# Design review: a nanobody against an anti-sigma factor antagonist

Target, an anti-sigma factor antagonist: MISHLTQGSLCAHYKGRKMLAEIRQREGIIVIRPTGRMIGAANAELRQQITEELEEHFEAPKVLFNLEAVTRMDSSGLGTLVSAHVTTSRKGGRTALVNAGAHIRNLLVLGRLMTVFETYETEDEAVLAMTAE

Starting nanobody: QVQLQESGGGLVQAGGSLRLSCAASGSTFGIDRMGWYRQAPGKEREFVATIRRDGSAGYADSVKGRFTISRDNAKNTVYLQMNSLKPEDTAVYYCAVVVPLDSRGYYYLRYWGQGTQVTVSS

In silico complex, binder last:
């Protein structure tokens, strides 16, 4: 039951404890910064959060994943990124990744996804590239 | 700070119409997007519609052509006109608003209402 989400959602989102992802906007780019482990069933809530944000952006959204705070990722976590990419592409938008650690880059290689996502070294670099269009 | 109050839910026959309202009060300066979500028992909350301050709107595919979202910026109120209602539209409908936390718009919060029940009988 989510009948009292106003206060609970504010506390969970605002307090930053076991936060699934910090979502913010920068220069018209939706920046999504997941925190912690993106493994197994834990991805369900994260995927819901991301889906809700993307649905509200109905015109060619620009989405940037900042993966600096992701400590672990498995194939389910990779699926979360792919799902966001598919949703974004259907709306005519684009997705990019920054700060993907070696373990995440290895997963992208194994999944044959290195060319699916634009990748940049820093958030500043990504924002400049995505707003230059 | 932001308090949301939905109204307008109820029981209606299939094919009928309802109009939902959601008034925002409190620290309402700078409200950006306002919208509607719904959750049926045992299902995940799903997106229904959103409207920006400039009046541009987006809809879930399942409601396009049947539902119309609108807003009154002076009253900080969002509306959902629901026509041609179907039993599968039965859910608790939640209002959501997005408020920026800083002047640059880098961070924002989403506030949710308590929900209003919509029941569509066949």
């Amino acid at each position: 039951m989510i009948s009292h989400l106003t206060q609970g959602s504010l506390c969970a989102h605002y307090k930053g404890r076991k936060m699934l992802a910090e979502i913010r906007q920068r220069e018209g780019i939706i920046v999504i910064r997941p925190t912690g482990r993106m493994i197994g069933a834990a991805n369900a809530e994260l995927r819901q959060q991301i889906t809700e944000e993307l649905e509200e952006h109905f015109e060619a959204p620009k989405v940037l994943f900042n993966l600096e705070a992701v400590t672990r990722m498995d194939s389910s976590g990779l699926g979360t990124l792919v799902s966001a990419h598919v949703t974004t592409s259907r709306k005519g938008g684009r997705t990019a990744l920054v700060n993907a650690g070696a373990h995440i880059r290895n997963l992208l290689v194994l999944g044959r996804l290195m060319t699916v996502f634009e990748t940049y070294e820093t958030e500043d670099e990504a924002v400049l590239a995505m707003t230059a269009e | 700070q932001v308090q949301l109050q939905e109204s307008g839910g109820g029981l209606v026959q299939a094919g009928g119409s309802l109009r939902l309202s959601c008034a925002a009060s409190g620290s309402t300066f700078g409200i950006d997007r306002m919208g509607w979500y719904r959750q049926a028992p045992g299902k995940e909350r799903e997106f229904v519609a959103t409207i920006r301050r400039d009046g541009s709107a987006g809809y879930a595919d399942s409601v396009k052509g049947r539902f119309t979202i609108s807003r009154d910026n002076a009253k900080n109120t969002v509306y959902l006109q629901m026509n041609s209602l179907k039993p599968e539209d039965t859910a608790v409908y939640y209002c959501a608003v997005v408020v920026p936390l800083d002047s640059r718009g880098y961070y924002y919060l989403r506030y949710w209402g308590q929900g209003t029940q919509v029941t569509v009988s066949s």

The site centres on an acidic target helix carrying E52, E53, E55 and E56, followed by a loop with H57, F58 and E59. Nearby, target residues E22 to R26 form a strand. The binder's R33, R45 and R110 make salt bridges to the helix, its framework Y37 and F47 rest against it, CDR2 meets the loop, and CDR3 runs along the strand.

Numbering is sequential along each chain, not an antibody scheme. All structures and binding effects here come from prediction, not laboratory measurement. Each candidate is compared with the reference, the best design so far, and every replacement is in the binder.

## G58->D

This candidate's predicted affinity decreases. In CDR2, G58 only grazes target F58. With aspartate there is no reliable pose, so contacts cannot explain the loss, though an added negative charge may suit this acidic site poorly.

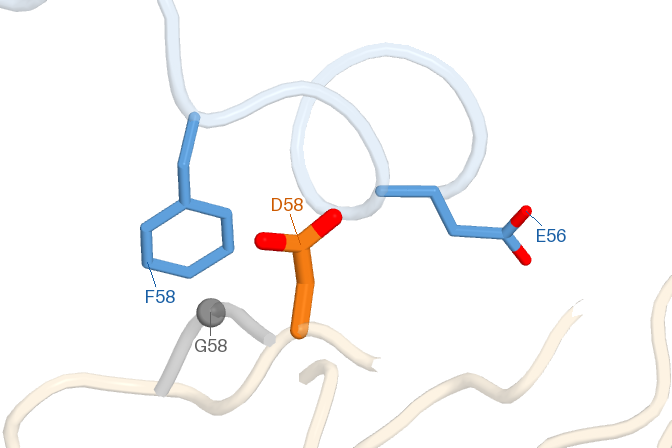
G58->D near target E56 and F58, with the old residue gray, the new one orange and target residues blue. In every panel, a dashed line is a polar contact in that particular model; the discussion ignores those that don't recur across predictions.

## R33->K

With lysine at this CDR1 position, predicted binding goes down. R33 forms salt bridges with target E53 and E56, whereas the candidate cannot be placed confidently. Lysine keeps the charge, which suggests that arginine's broad guanidinium group matters for spanning both carboxylates.

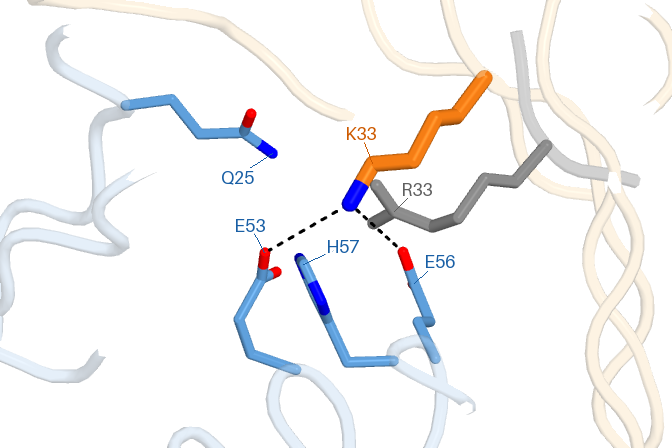
R33->K with target Q25, E53, E56 and H57.

## R52->K

If R52->K is introduced into CDR2, binding is expected to stay about the same. Lysine still lies against target F58 but gives up the salt bridge to target E59. The pose shifts and binder W112 meets target E52, possibly compensating. The reference is unchanged.

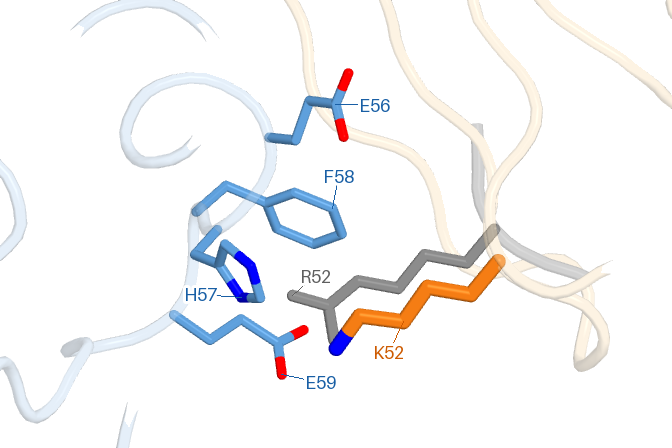
R52->K beside target E56, H57, F58 and E59.

## Y107->V

This candidate is modelled to engage the target more strongly than the reference does. The CDR3 tyrosine rests on target R24, while valine contacts both E22 and R24. In the shifted pose, binder Y108 gains a backbone hydrogen bond with target I23, and binder W112 meets target E52. Binder R45 loses its backbone hydrogen bond to target Q48, and binder Y106 and Y108 come off target R26 and R24, respectively.

Valine favors an extended backbone, which may help CDR3 pair with the target strand. The replacement is carried forward.

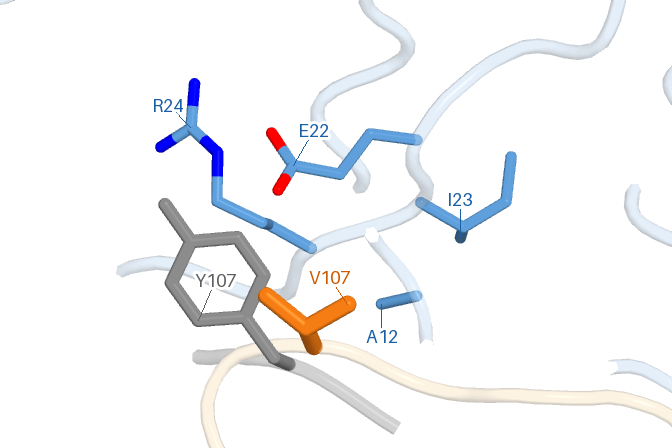
Y107->V with target A12, E22, I23 and R24.

## A57->P

Predicted affinity falls sharply. A57 in CDR2 makes only glancing contact with target F58, and the proline candidate has no dependable pose. Proline restricts the backbone and removes an amide hydrogen, so it may distort CDR2.

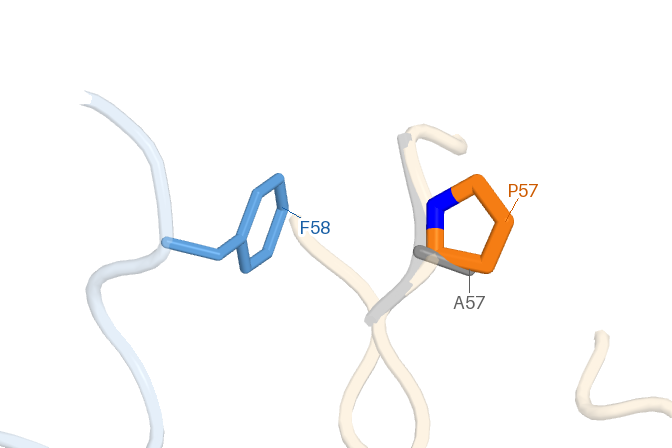
A57->P laid onto the earlier design's pose, near target F58.

## R104->G

If you make this CDR3 replacement, predicted binding goes up. Neither residue holds a steady target contact, but the pose shifts and binder R33 now leans on target H57. The benefit is presumably indirect, perhaps from glycine letting the loop bend more freely. This candidate, which also carries V107, becomes the reference.

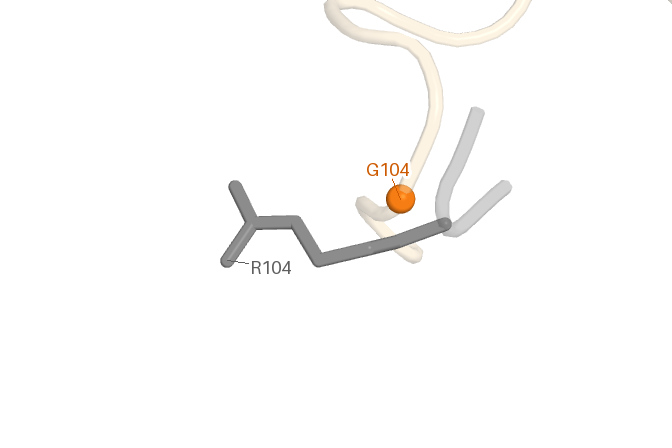
R104->G, with no target residue close enough to be drawn.

## G58->S

With serine here, binding is expected to weaken greatly. Glycine's light touch on target F58 gives way to a complex that cannot be modelled confidently. Serine is small and neutral, so charge alone is unlikely to explain this position's sensitivity.

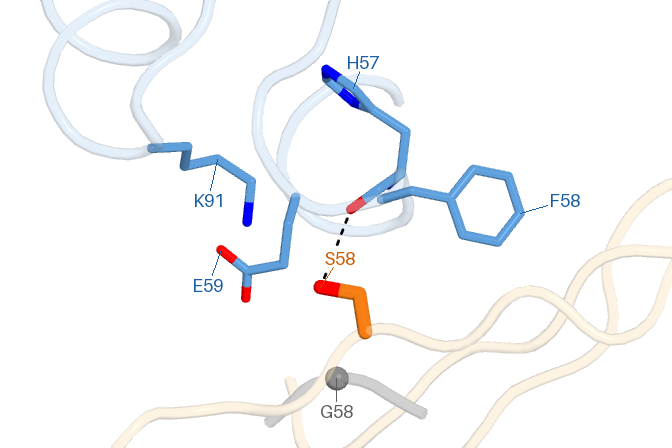
G58->S with target H57, F58, E59 and K91.

## Y108->M

The methionine candidate is predicted to bind more strongly than the reference. Both residues at this CDR3 position pair through their backbone with target I23 and lie against target Q25, so the contacts do not explain the gain. The pose shifts, and a flexible side chain may simply fit the strand better. M108 joins V107 and G104 in the reference.

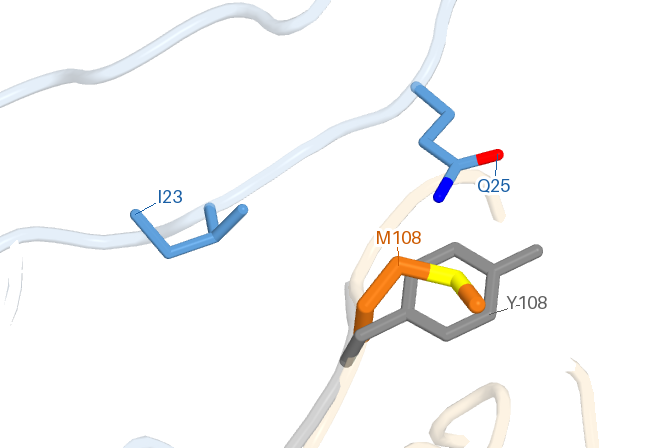
Y108->M beside target I23 and Q25.

## Y111->E

Computed affinity decreases. Neither tyrosine nor glutamate at this CDR3 position contacts the target consistently. The pose moves and binder L109 reaches target M19, but that offers no clear reason for the loss.

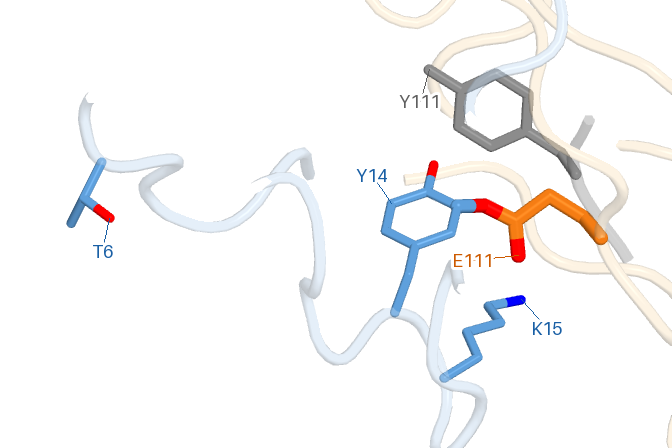
Y111->E with target T6, Y14 and K15.

## Y111->V

With valine at the same position, predicted binding goes down. V111 just brushes target R17, and the altered pose brings binder L109 against target Y14. Since both a charged and a hydrophobic replacement fare worse, the tyrosine ring may support the shape of CDR3.

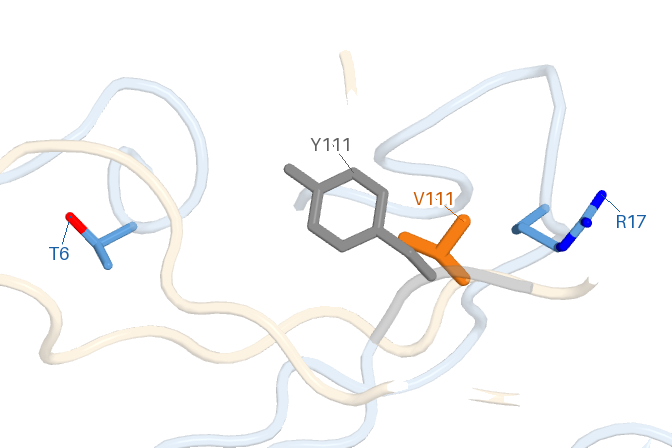
Y111->V with target T6 and R17.

## G58->D in the current reference

If aspartate is introduced alongside G104, V107 and M108, binding is expected to weaken greatly. G58 still skims target F58, and the candidate again lacks a trustworthy pose. The CDR3 gains do not make this replacement tolerable.

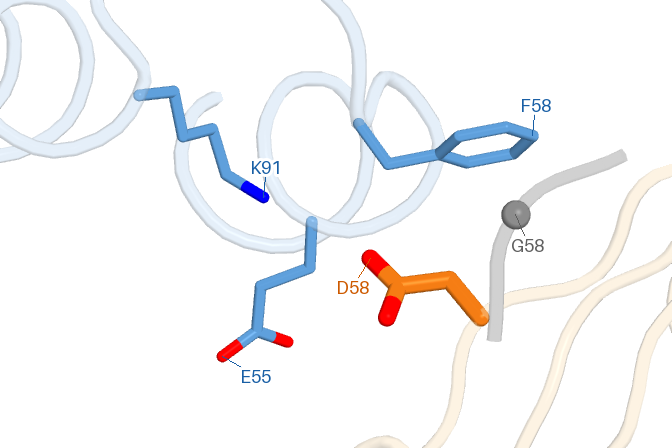
G58->D with target E55, F58 and K91.

## L109->Q

This candidate is modelled to engage the target about as strongly as the reference does. The CDR3 leucine sits against target G8, whereas glutamine only grazes target M19. A hydrophobic side chain therefore seems unnecessary here, but with no gain the reference keeps leucine.

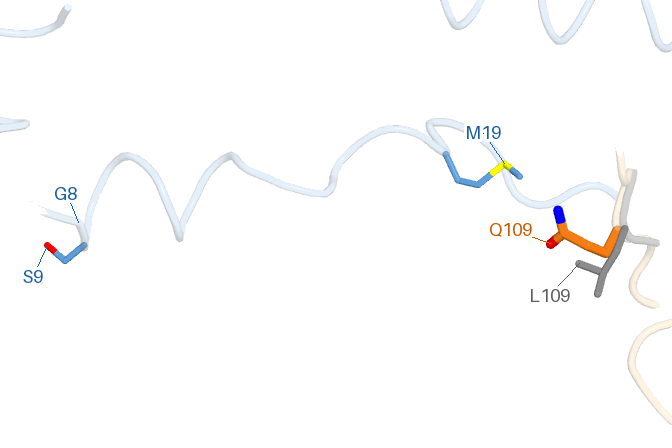
L109->Q with target G8, S9 and M19.

## T50->Y

Predicted affinity drops steeply. T50 in CDR2 nestles against target E56 and F58. Tyrosine keeps both contacts and adds a hydrogen bond to the backbone of E56. As the pose shifts, binder R52 leaves target F58 and hydrogen-bonds to target H57, while binder Y111 meets target K15. Despite the new contacts, the bulky ring may push CDR2 out of a better fit.

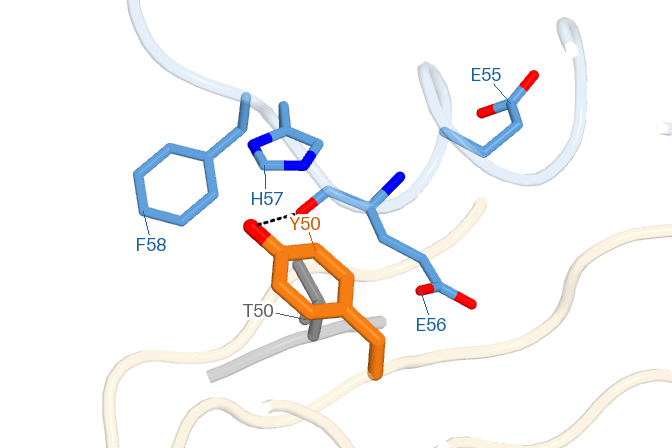
T50->Y with target E55, E56, H57 and F58.

## L109->S

If you put serine here, predicted binding goes down. Leucine's contact with target G8 disappears, serine finds no lasting partner, and the pose shifts. Given that glutamine is tolerated, side-chain length may matter more than polarity.

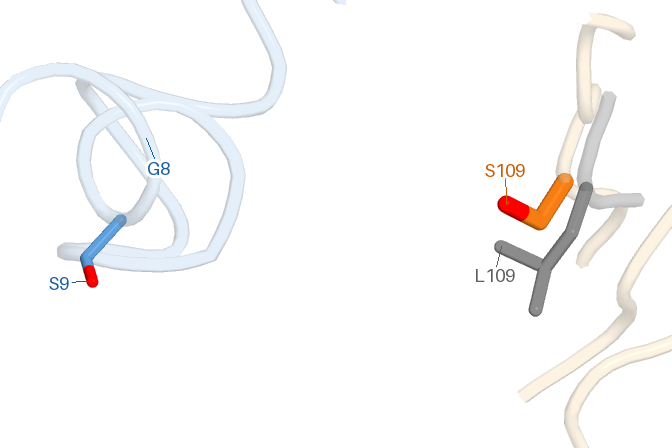
L109->S near target G8 and S9.

## G58->K

With lysine introduced, binding is expected to be far weaker. In place of glycine's marginal contact with target F58, there is no convincing pose. A positive charge thus appears no more welcome than a negative one, despite the acidic surroundings.

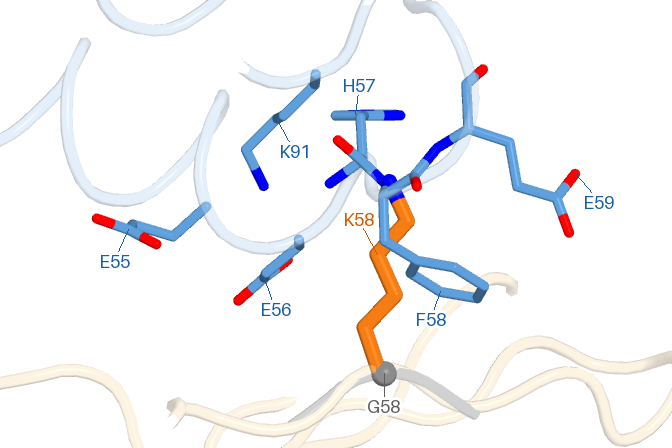
G58->K laid onto the earlier design's pose, with target E55 to E59 and K91.

## G58->R

This candidate is predicted to engage the target far less strongly than the reference does. Where glycine hardly reaches target F58, arginine lies against it and hydrogen-bonds to the backbone of target E55 and H57. It also brings its positive charge close to target K91. The pose shifts, separating binder T50 from target F58 and breaking the hydrogen bond between binder D32 and target Q25.

Repulsion may contribute, but aspartate, serine and lysine also fare worse. The likelier common cause is a need for glycine's small size or backbone freedom.

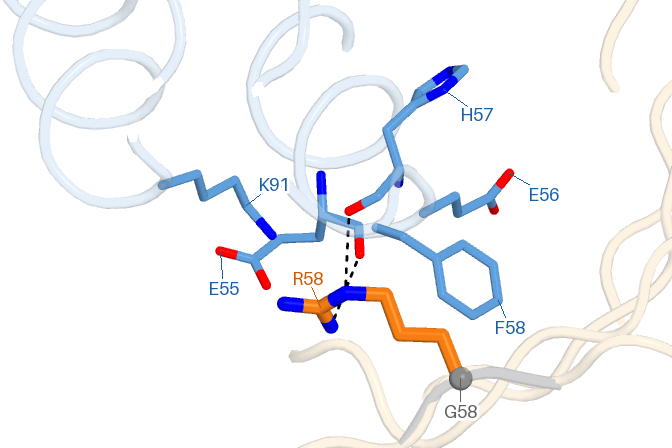
G58->R, with the old binder laid onto the new pose, near target E55 to F58 and K91.

## R104->G/Y107->V/Y108->M

The best design overall: QVQLQESGGGLVQAGGSLRLSCAASGSTFGIDRMGWYRQAPGKEREFVATIRRDGSAGYADSVKGRFTISRDNAKNTVYLQMNSLKPEDTAVYYCAVVVPLDSGGYVMLRYWGQGTQVTVSS

With these three CDR3 replacements, it is predicted to bind far better than the starting nanobody, although the modelled interface is only moderately confident.

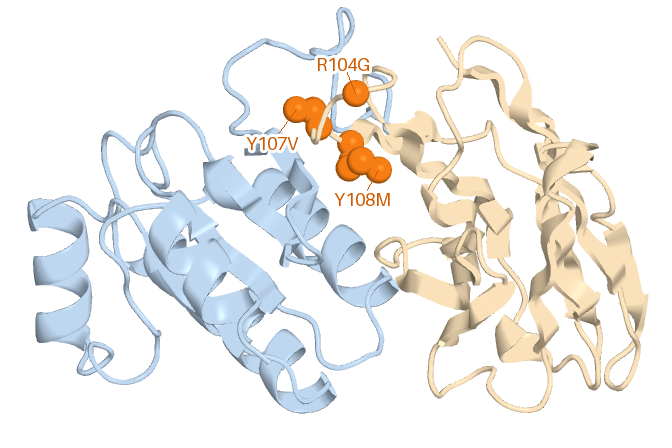
The final complex, with the target pale blue, the binder pale orange and side chains that differ from the start as orange spheres.

## What this target wants from a binder

The predictions favor arginines facing the acidic helix: binder R33 and R110 pair with target E53 and E56, and binder R45 with target E52. Of these, only R33 is tested, and lysine does not substitute for it. The binder's aromatic Y37, F47 and W112 cover the same helix. At the target loop, binder position 52 accepts arginine or lysine against target F58.

Along the target strand, the models favor backbone pairing from binder positions 106 and 108 to target Q25 and I23. Valine at 107 and methionine at 108 are preferred to tyrosine, and glycine at 104 to arginine. Position 109 takes leucine or glutamine better than serine, and Y111 is best kept despite having no steady contact.

The largest predicted losses come from adding bulk or constraint to CDR2. Keep the binder's G58, avoid proline at 57, and prefer threonine to tyrosine at 50, even where a larger side chain offers extra hydrogen bonds.